The binder, a nanobody, covers a mixed surface on its target, an HTH hxlR-type domain-containing protein. One side is a helix rich in acidic side chains. Beside it lie a greasy patch on a strand, a short loop, and a strand end carrying an arginine. Proteins of this family are typically bacterial transcription regulators that bind DNA. All structures and binding effects described here come from computer prediction; none has been measured at the bench.

Target sequence: MEKVKTESFVLCPKFEKSFSILGKKWNGLIIDVLLERGPQRFGELKEKIPMLSDRVLVERLKELEAEGIITKAVRCGEGNRLEYFLTEKGEDLQLAMEQIQHWAEKWVKDEECS

Starting nanobody: QVKLEESGGGLVQAGGSLRLSCAASGSSIKFNLMGWFRQAPGKEREFVADITSFRGRTYYADSVKGRFTIYRDNYKNTVYLQMNSLKPEDTAVYYCNAISLSKGTNYWGQGTQVTVSS

A model of the two together, with the target as the first chain:
């Protein structure tokens, strides 16, 4: 059977770039924690994503900062406590992440999460 | 010359309400995040609530969720904390905080005392 070819697919470069960031498991989870909980210290991120090693977390935070998705600032009146938080670019991922969460609630079964 | 000035603290009975205000003055600096921390005697300063400037997302400490509401007035460059159902455990000095990403720094107010009597 011969297919009628009407047009060829061209992958959007911007979409491809976006998934080079969001397609990494830890990047999506880090962004989700920051969307849900706001600014977090390094240790607080580790507590919420316990499977993530210190070295990988450092690497991912550097990547997300280089992409302009997160930034860091010292935030306290006494002692210096570095916190990570979303930029405007990072915060703008809220609706996309909510749609992924909705999809997960609908299709991912509880027994798949153990 | 950025100045944060808190107001609205005071003495209130348990179950009561207060509204704190934090007005930013002395600059046209855009703040990316504004919020409240508190410090009770003998304790570390702790996070209470944050609000972002871009989408107005709010974040709360678990101890105040459902009782406190943070909001802002962009025209006045002012952030508010509505505190309802106050408990003696809420007694603390409340500090306003604001972060400017362009300056790479944050600013603190002088604090306002909130005392909740039983």

Numbering runs sequentially along each chain, so it differs from standard antibody schemes. In the starting model, the binder's second CDR does much of the work. Its Thr52, Phe54, Arg55 and Arg57 meet the target helix around Glu88, Glu91, Asp92 and Gln94, while Tyr59 covers Leu35 to Gly38. Asp50 pairs with the target's Arg75. From the third CDR, Ile99 and Leu101 rest on Phe85, and Asn106 bonds to the backbone of Val74.

## Trial 1: Gly35Val, Phe54Asn, Leu101Tyr

Three binder edits come together. Gly35, in the first CDR, has no steady target contact. Phe54 lies against the target's Glu88, Glu91 and Asp92, and Leu101 against Thr71 and Phe85. In the presence of these edits, binding to the target appears greatly diminished in the prediction, and the starting design remains the current lead. The model settles on no reliable placement, so there are no new contacts to read. Losing the nonpolar side chain at 54 may contribute, but the three edits cannot be separated.

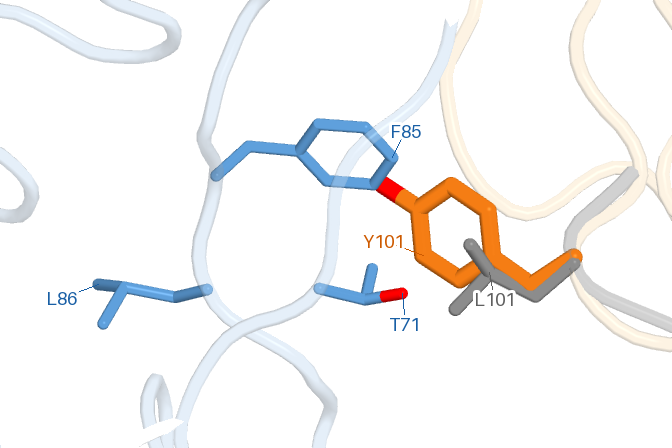
Leu101Tyr in the binder, laid onto the earlier pose near the target's Thr71, Phe85 and Leu86, with the old side chain gray, the new one orange and the target residues blue. Each close-up shows one of several predicted models, with close polar atoms joined by dashes; a bond that most other predictions lack is treated as absent in the text.

## Trial 2: Thr52Tyr

Thr52, in the second CDR, hydrogen-bonds to the target's Glu91 and packs against it. Thr52Tyr is predicted to be favorable for binding, and it becomes the current lead. Tyr52 keeps the Glu91 packing, reaches Phe85 and Leu86, and hydrogen-bonds to the backbone of Leu86. The binder's Leu33 also gains contact with Phe85. A likely reason is that a large aromatic side chain with a hydroxyl can use both the greasy patch and the polar backbone beside it.

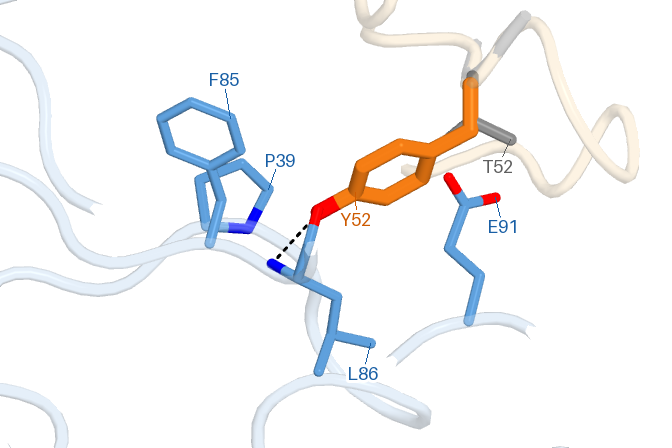
Thr52Tyr in the binder, with the target's Pro39, Phe85, Leu86 and Glu91.

## Trial 3: Arg57Leu

Arg57 hydrogen-bonds to the backbone of the target's Leu35 and lies along Gln94. Following Arg57Leu, predicted binding to the target is reduced, and the current lead stays in place. Leu57 touches Arg37 instead, and the whole pose shifts: Tyr52 moves onto Gly38 and Pro39, giving up its contacts with Leu86. Leucine cannot replace arginine's hydrogen bonds, which probably explains much of the loss.

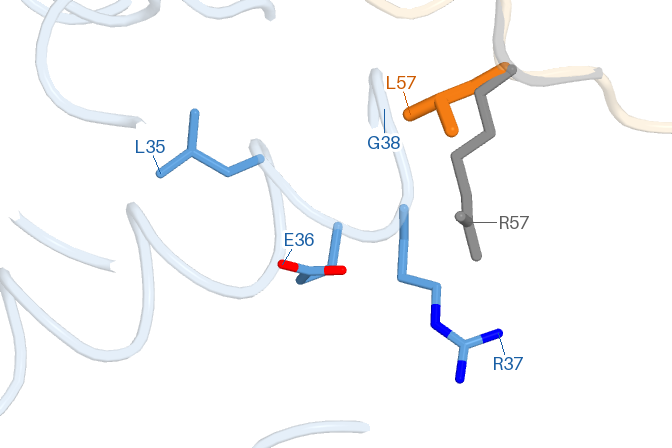
Arg57Leu in the binder, with the old binder laid onto the new pose, near the target's Leu35, Glu36, Arg37 and Gly38.

## Trial 4: Ser28Gly, Phe54His

Ser28 has no steady target contact; Phe54 packs against Glu88, Glu91 and Asp92 of the target helix. In the presence of both edits, binding to the target appears enhanced in the prediction, and the pair joins the current lead. His54 keeps all three contacts and adds a hydrogen bond to Asp92. Elsewhere, the binder's Lys30 pairs with Glu88, and the backbone of Arg55 bonds to Glu91. A polar ring plausibly suits this acidic helix better than a purely greasy one, though Ser28Gly arrives at the same time.

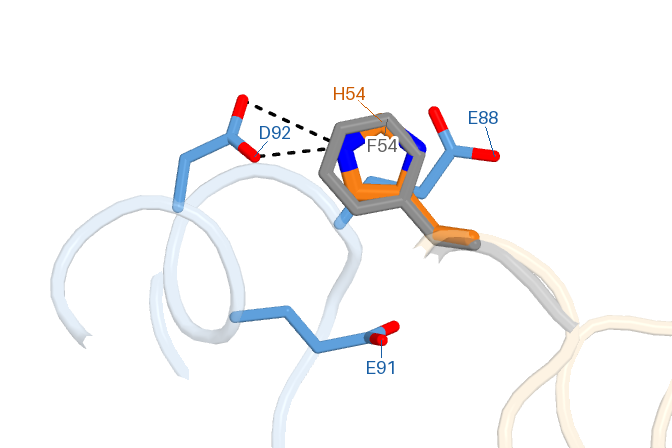
Phe54His in the binder, with the target's Glu88, Glu91 and Asp92.

## Trial 5: Arg55Gly, Arg57Leu

Both edits remove an arginine from the second CDR. Arg55 forms a salt bridge with the target's Asp92 and contacts Glu91. Arg57 now pairs with Glu36 and Glu98 and bonds to Gln94 and the backbone of Leu35. The double edit is predicted to be strongly unfavorable for binding, and the current lead is unchanged. No dependable pose emerges. Removing two positive charges from an acidic surface is the likely cause, but their shares remain unknown.

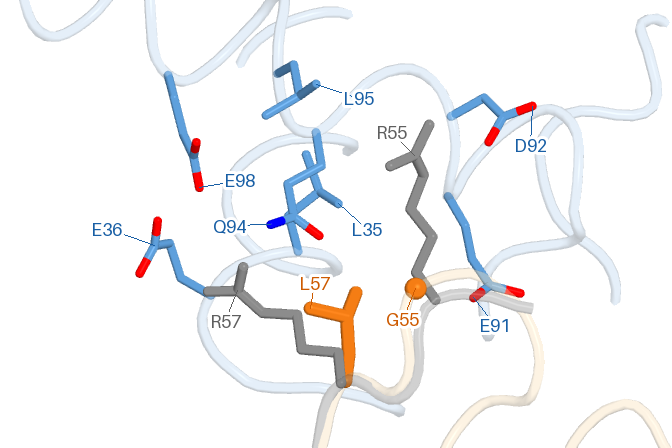
Arg57Leu and Arg55Gly in the binder, laid onto the earlier pose near the target's Leu35, Glu36, Glu91, Asp92, Gln94, Leu95 and Glu98.

## Trial 6: Asn32Leu, Asn106Ala

Asn32, in the first CDR, only grazes the target's Glu88. Asn106, in the third, hydrogen-bonds to the backbone of Val74. Following these edits, predicted binding to the target is enhanced, and both are carried into the current lead. Leu32 now packs on Phe85 and Thr87, while Ala106 keeps only light contact with Val74 and Arg75. The binder's Ile99 gains Ala73, but the Lys30 salt bridge disappears. A greasy side chain facing Phe85 probably helps at 32; whether Asn106Ala helps or is merely tolerated is unclear.

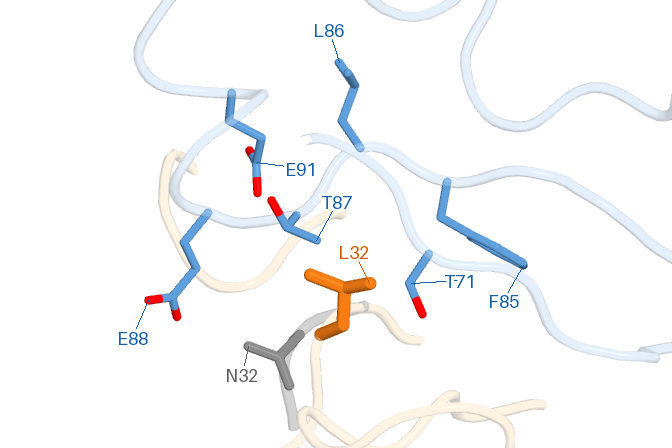
Asn32Leu in the binder, with the target's Thr71, Phe85, Leu86, Thr87, Glu88 and Glu91.

## Trial 7: Leu33Ala

Leu33, also in the first CDR, packs against the target's Phe85. In the presence of Leu33Ala, binding to the target appears greatly diminished in the prediction, so the current lead keeps its leucine. Ala33 has no steady contact with the target, and Tyr52 loses its hydrogen bond to the backbone of Leu86. Alanine is probably too small to fill the space against Phe85.

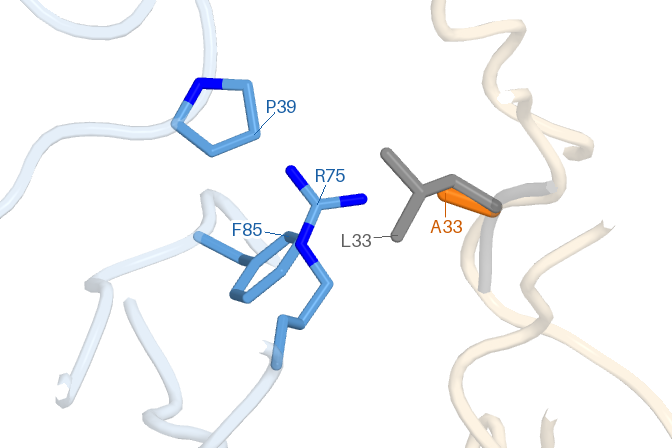
Leu33Ala in the binder, with the target's Pro39, Arg75 and Phe85.

## Trial 8: His54Phe, Arg57Leu

His54 packs on the target's Glu88 and Glu91 and hydrogen-bonds to Asp92; Arg57 bonds to Gln94 and packs on it. The pair of edits is predicted to be strongly unfavorable for binding, and the current lead stands. The model offers no trustworthy pose. Both edits give up polar groups that face polar or acidic partners, a plausible shared cause.

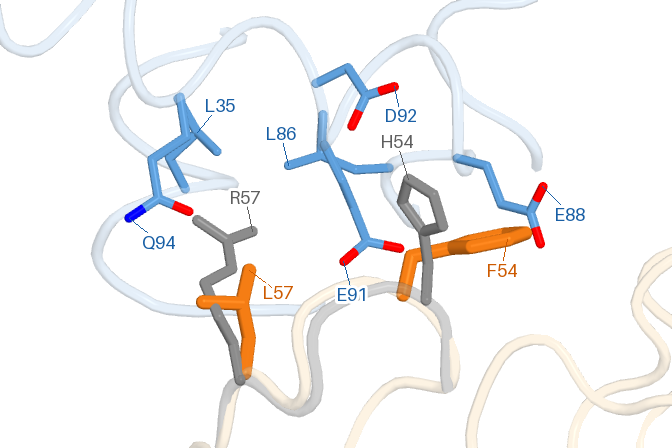
His54Phe and Arg57Leu in the binder, laid onto the earlier pose near the target's Leu35, Leu86, Glu88, Glu91, Asp92 and Gln94.

## Trial 9: Tyr59Glu

Tyr59, at the end of the second CDR, packs across the target's Leu35, Glu36, Arg37 and Gly38 and hydrogen-bonds to the backbone of Leu35. Following Tyr59Glu, predicted binding to the target is greatly reduced, and the current lead keeps its tyrosine. The placement becomes unreliable. Glutamate lacks the aromatic ring that covers this stretch, and its charge is a poor match for Leu35 and Glu36.

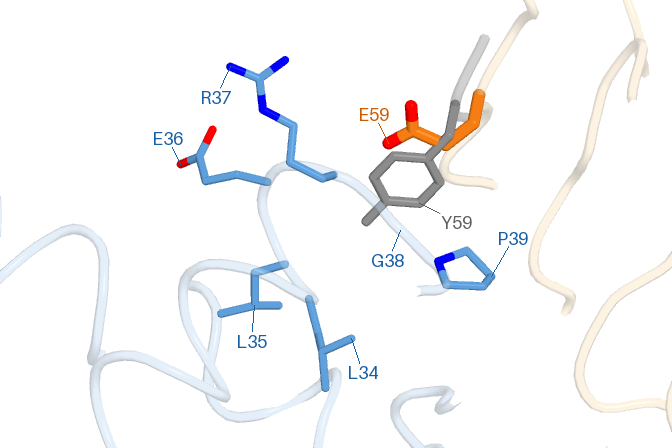
Tyr59Glu in the binder, with the target's Leu34, Leu35, Glu36, Arg37, Gly38 and Pro39.

## Trial 10: Asp50Tyr, Tyr59Val, Lys103Leu

Asp50 forms a salt bridge with the target's Arg75, Tyr59 covers Leu35 to Gly38, and Lys103 makes only slight contact with Glu65 and Thr71. In the presence of the three edits, binding to the target appears greatly diminished in the prediction, and the current lead does not change. Again, no firm pose results. Losing the charge opposite Arg75 and the ring at 59 could each matter; the trial cannot divide the blame.

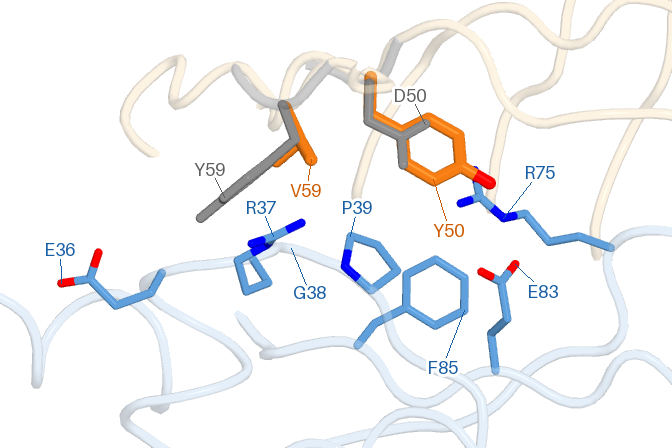
Tyr59Val and Asp50Tyr in the binder, laid onto the earlier pose near the target's Glu36, Arg37, Gly38, Pro39, Arg75, Glu83 and Phe85.

## Trial 11: Leu33Phe, Arg57Asn, Asn97Gln

Leu33 packs on the target's Phe85, Arg57 bonds to Gln94, and Asn97, in the third CDR, bonds to Arg75. The triple edit is predicted to be strongly unfavorable for binding, and the current lead remains. The model finds no convincing pose. Asparagine is shorter than arginine and uncharged, which may be part of the problem, but the other two edits may contribute too.

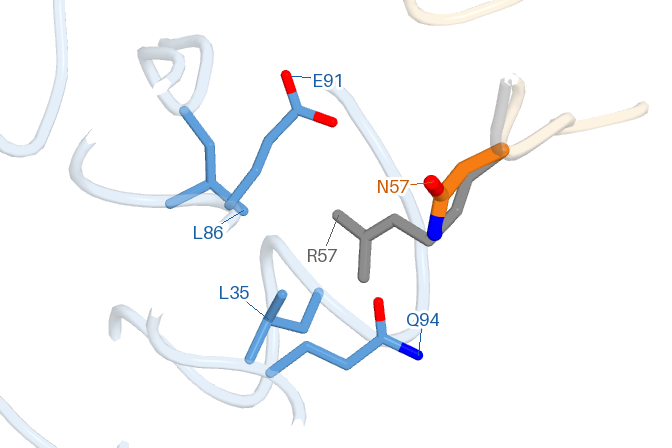
Arg57Asn in the binder, laid onto the earlier pose near the target's Leu35, Leu86, Glu91 and Gln94.

## Trial 12: Gly104Asn

Gly104, in the third CDR, lightly touches the target's Lys72 and Ala73. Following Gly104Asn, predicted binding to the target is essentially unaltered, and the current lead keeps glycine. Asn104 does gain a hydrogen bond and packing with Thr71, and Arg57 pairs with Glu36. The contacts do not explain why these additions bring no advantage.

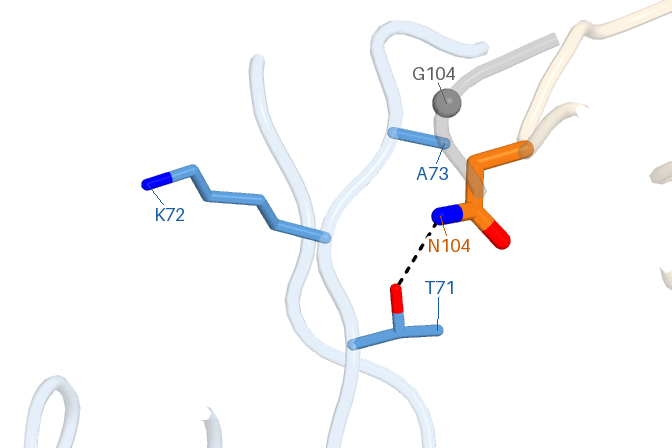
Gly104Asn in the binder, with the target's Thr71, Lys72 and Ala73.

## Trial 13: Tyr52Val, Arg55Gln

Tyr52 packs on the target's Leu86 and Glu91 and bonds to the backbone of Leu86; Arg55 pairs with Asp92. In the presence of both edits, binding to the target appears greatly diminished in the prediction, and the current lead is kept. Val52 retains only Glu91. Gln55 hydrogen-bonds to Asp92 and the backbone of Glu91, but has no charge to form a salt bridge. Losing the aromatic ring and the positive charge together likely accounts for the drop.

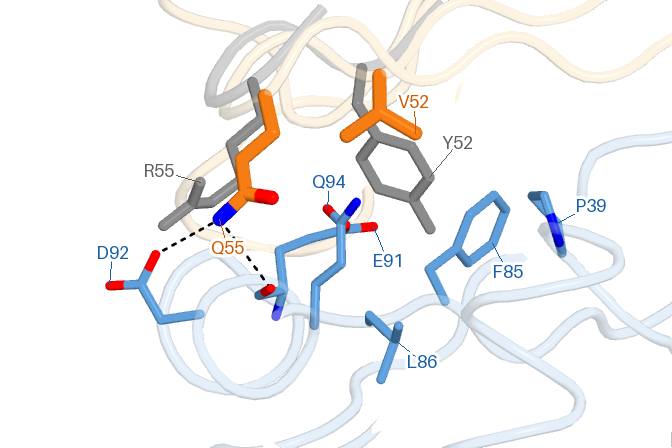
Arg55Gln and Tyr52Val in the binder, with the target's Pro39, Phe85, Leu86, Glu91, Asp92 and Gln94.

## Trial 14: Phe31Leu, Ser102Asp, Gly104Asn

Phe31 and Ser102 have no steady target contact, and Gly104 only brushes Lys72 and Ala73. The triple edit is predicted to be favorable for binding, and it enters the current lead. Leu31 and Asp102 still touch nothing steadily, while Asn104 forms a backbone-to-backbone hydrogen bond with the target's Val74. Lys30 regains its salt bridge with Glu88, and Leu33 adds Pro39. Since Gly104Asn alone changes little, the gain seems to need at least one of the other edits, but the contacts do not show how.

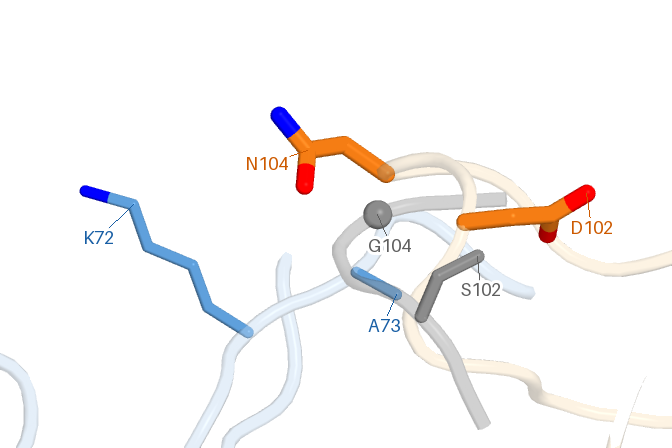
Gly104Asn and Ser102Asp in the binder, with the target's Lys72 and Ala73.

## Trial 15: Arg55Lys, Tyr59Thr

Arg55 pairs with the target's Asp92 and contacts Glu91 through packing and a backbone hydrogen bond; Tyr59 covers Leu35 to Gly38. Following both edits, predicted binding to the target is greatly reduced, and the current lead holds. Lys55 keeps the salt bridge but loses Glu91. Thr59 reaches only Arg37 and Gly38. Threonine is probably too small to replace the tyrosine ring, although the lysine edit may share the cost.

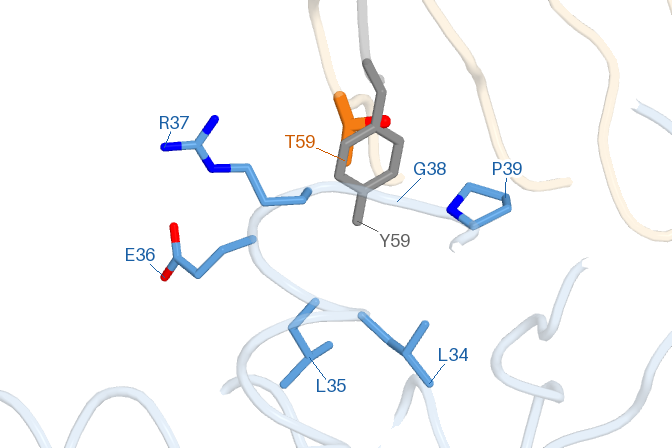
Tyr59Thr in the binder, with the target's Leu34, Leu35, Glu36, Arg37, Gly38 and Pro39.

## Trial 16: His54Phe, Asn104Thr

His54 packs on the target's Glu88 and Glu91 and bonds to Asp92; Asn104 shares a backbone hydrogen bond with Val74. In the presence of the two edits, binding to the target appears diminished in the prediction, and the current lead is retained. Phe54 packs on all three acidic residues but loses the hydrogen bond. Thr104 shifts to Thr71, Lys72 and Ala73, and the Lys30 salt bridge is lost. Phenylalanine's inability to hydrogen-bond with Asp92 may matter, but Asn104Thr is not separated from it.

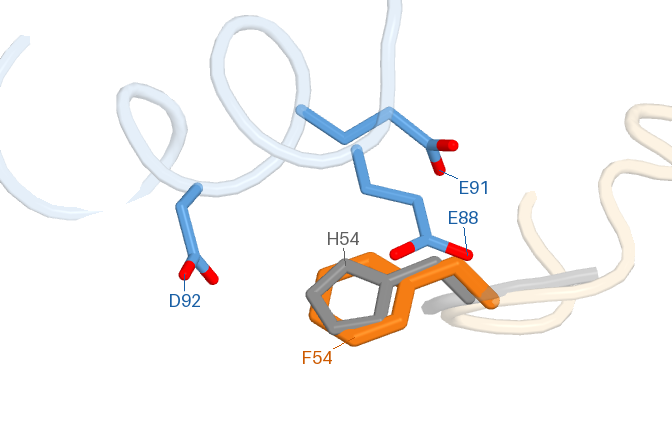
His54Phe in the binder, with the target's Glu88, Glu91 and Asp92.

## What this target wants from a binder

The best design overall is the lead from trial 14, predicted to bind far better than the start. It carries Ser28Gly, Phe31Leu, Asn32Leu, Thr52Tyr, Phe54His, Ser102Asp, Gly104Asn and Asn106Ala.

Final nanobody: QVKLEESGGGLVQAGGSLRLSCAASGSGIKLLLMGWFRQAPGKEREFVADIYSHRGRTYYADSVKGRFTIYRDNYKNTVYLQMNSLKPEDTAVYYCNAISLDKNTAYWGQGTQVTVSS

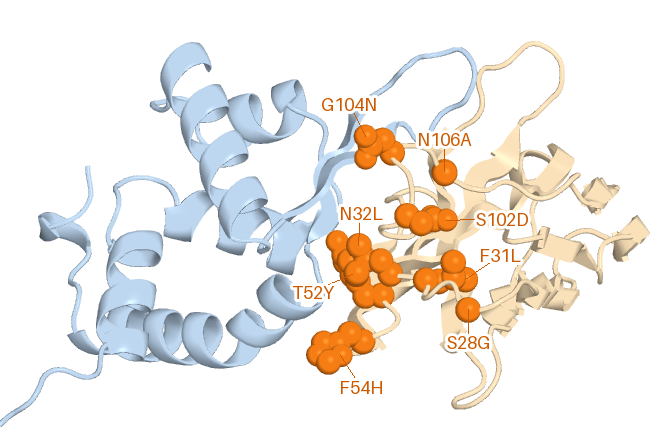
The whole final complex, with the target pale blue, the binder pale orange and the side chains that differ from the start shown as orange spheres.

The predictions favor greasy and aromatic side chains around the target's Phe85 and Leu86. Leucine at 33 has the clearest support, since alanine alone is costly there. Tyrosine at 52 improves on threonine by itself. Leucine at 32 fits the same pattern, but was tried only alongside another edit.

Tyrosine at 59 looks essential over Leu35 to Gly38: glutamate alone fails badly, and valine and threonine fare no better in combinations. Arginine at 57 suits the stretch from Leu35 and Glu36 to Gln94; leucine alone weakens predicted binding, and asparagine appears only in a losing combination.

Against the acidic helix, arginine at 55 appears valuable, though each replacement came with another edit. Histidine at 54 seems preferable to phenylalanine, with the same caution. Asp50 and Asn97, which both face Arg75, are best left alone until they are tested singly. Position 104 accepts glycine or asparagine about equally when changed alone.

The main things to avoid are shrinking the side chains at 33 and 59, and stripping positive charge from the surface that faces the acidic helix.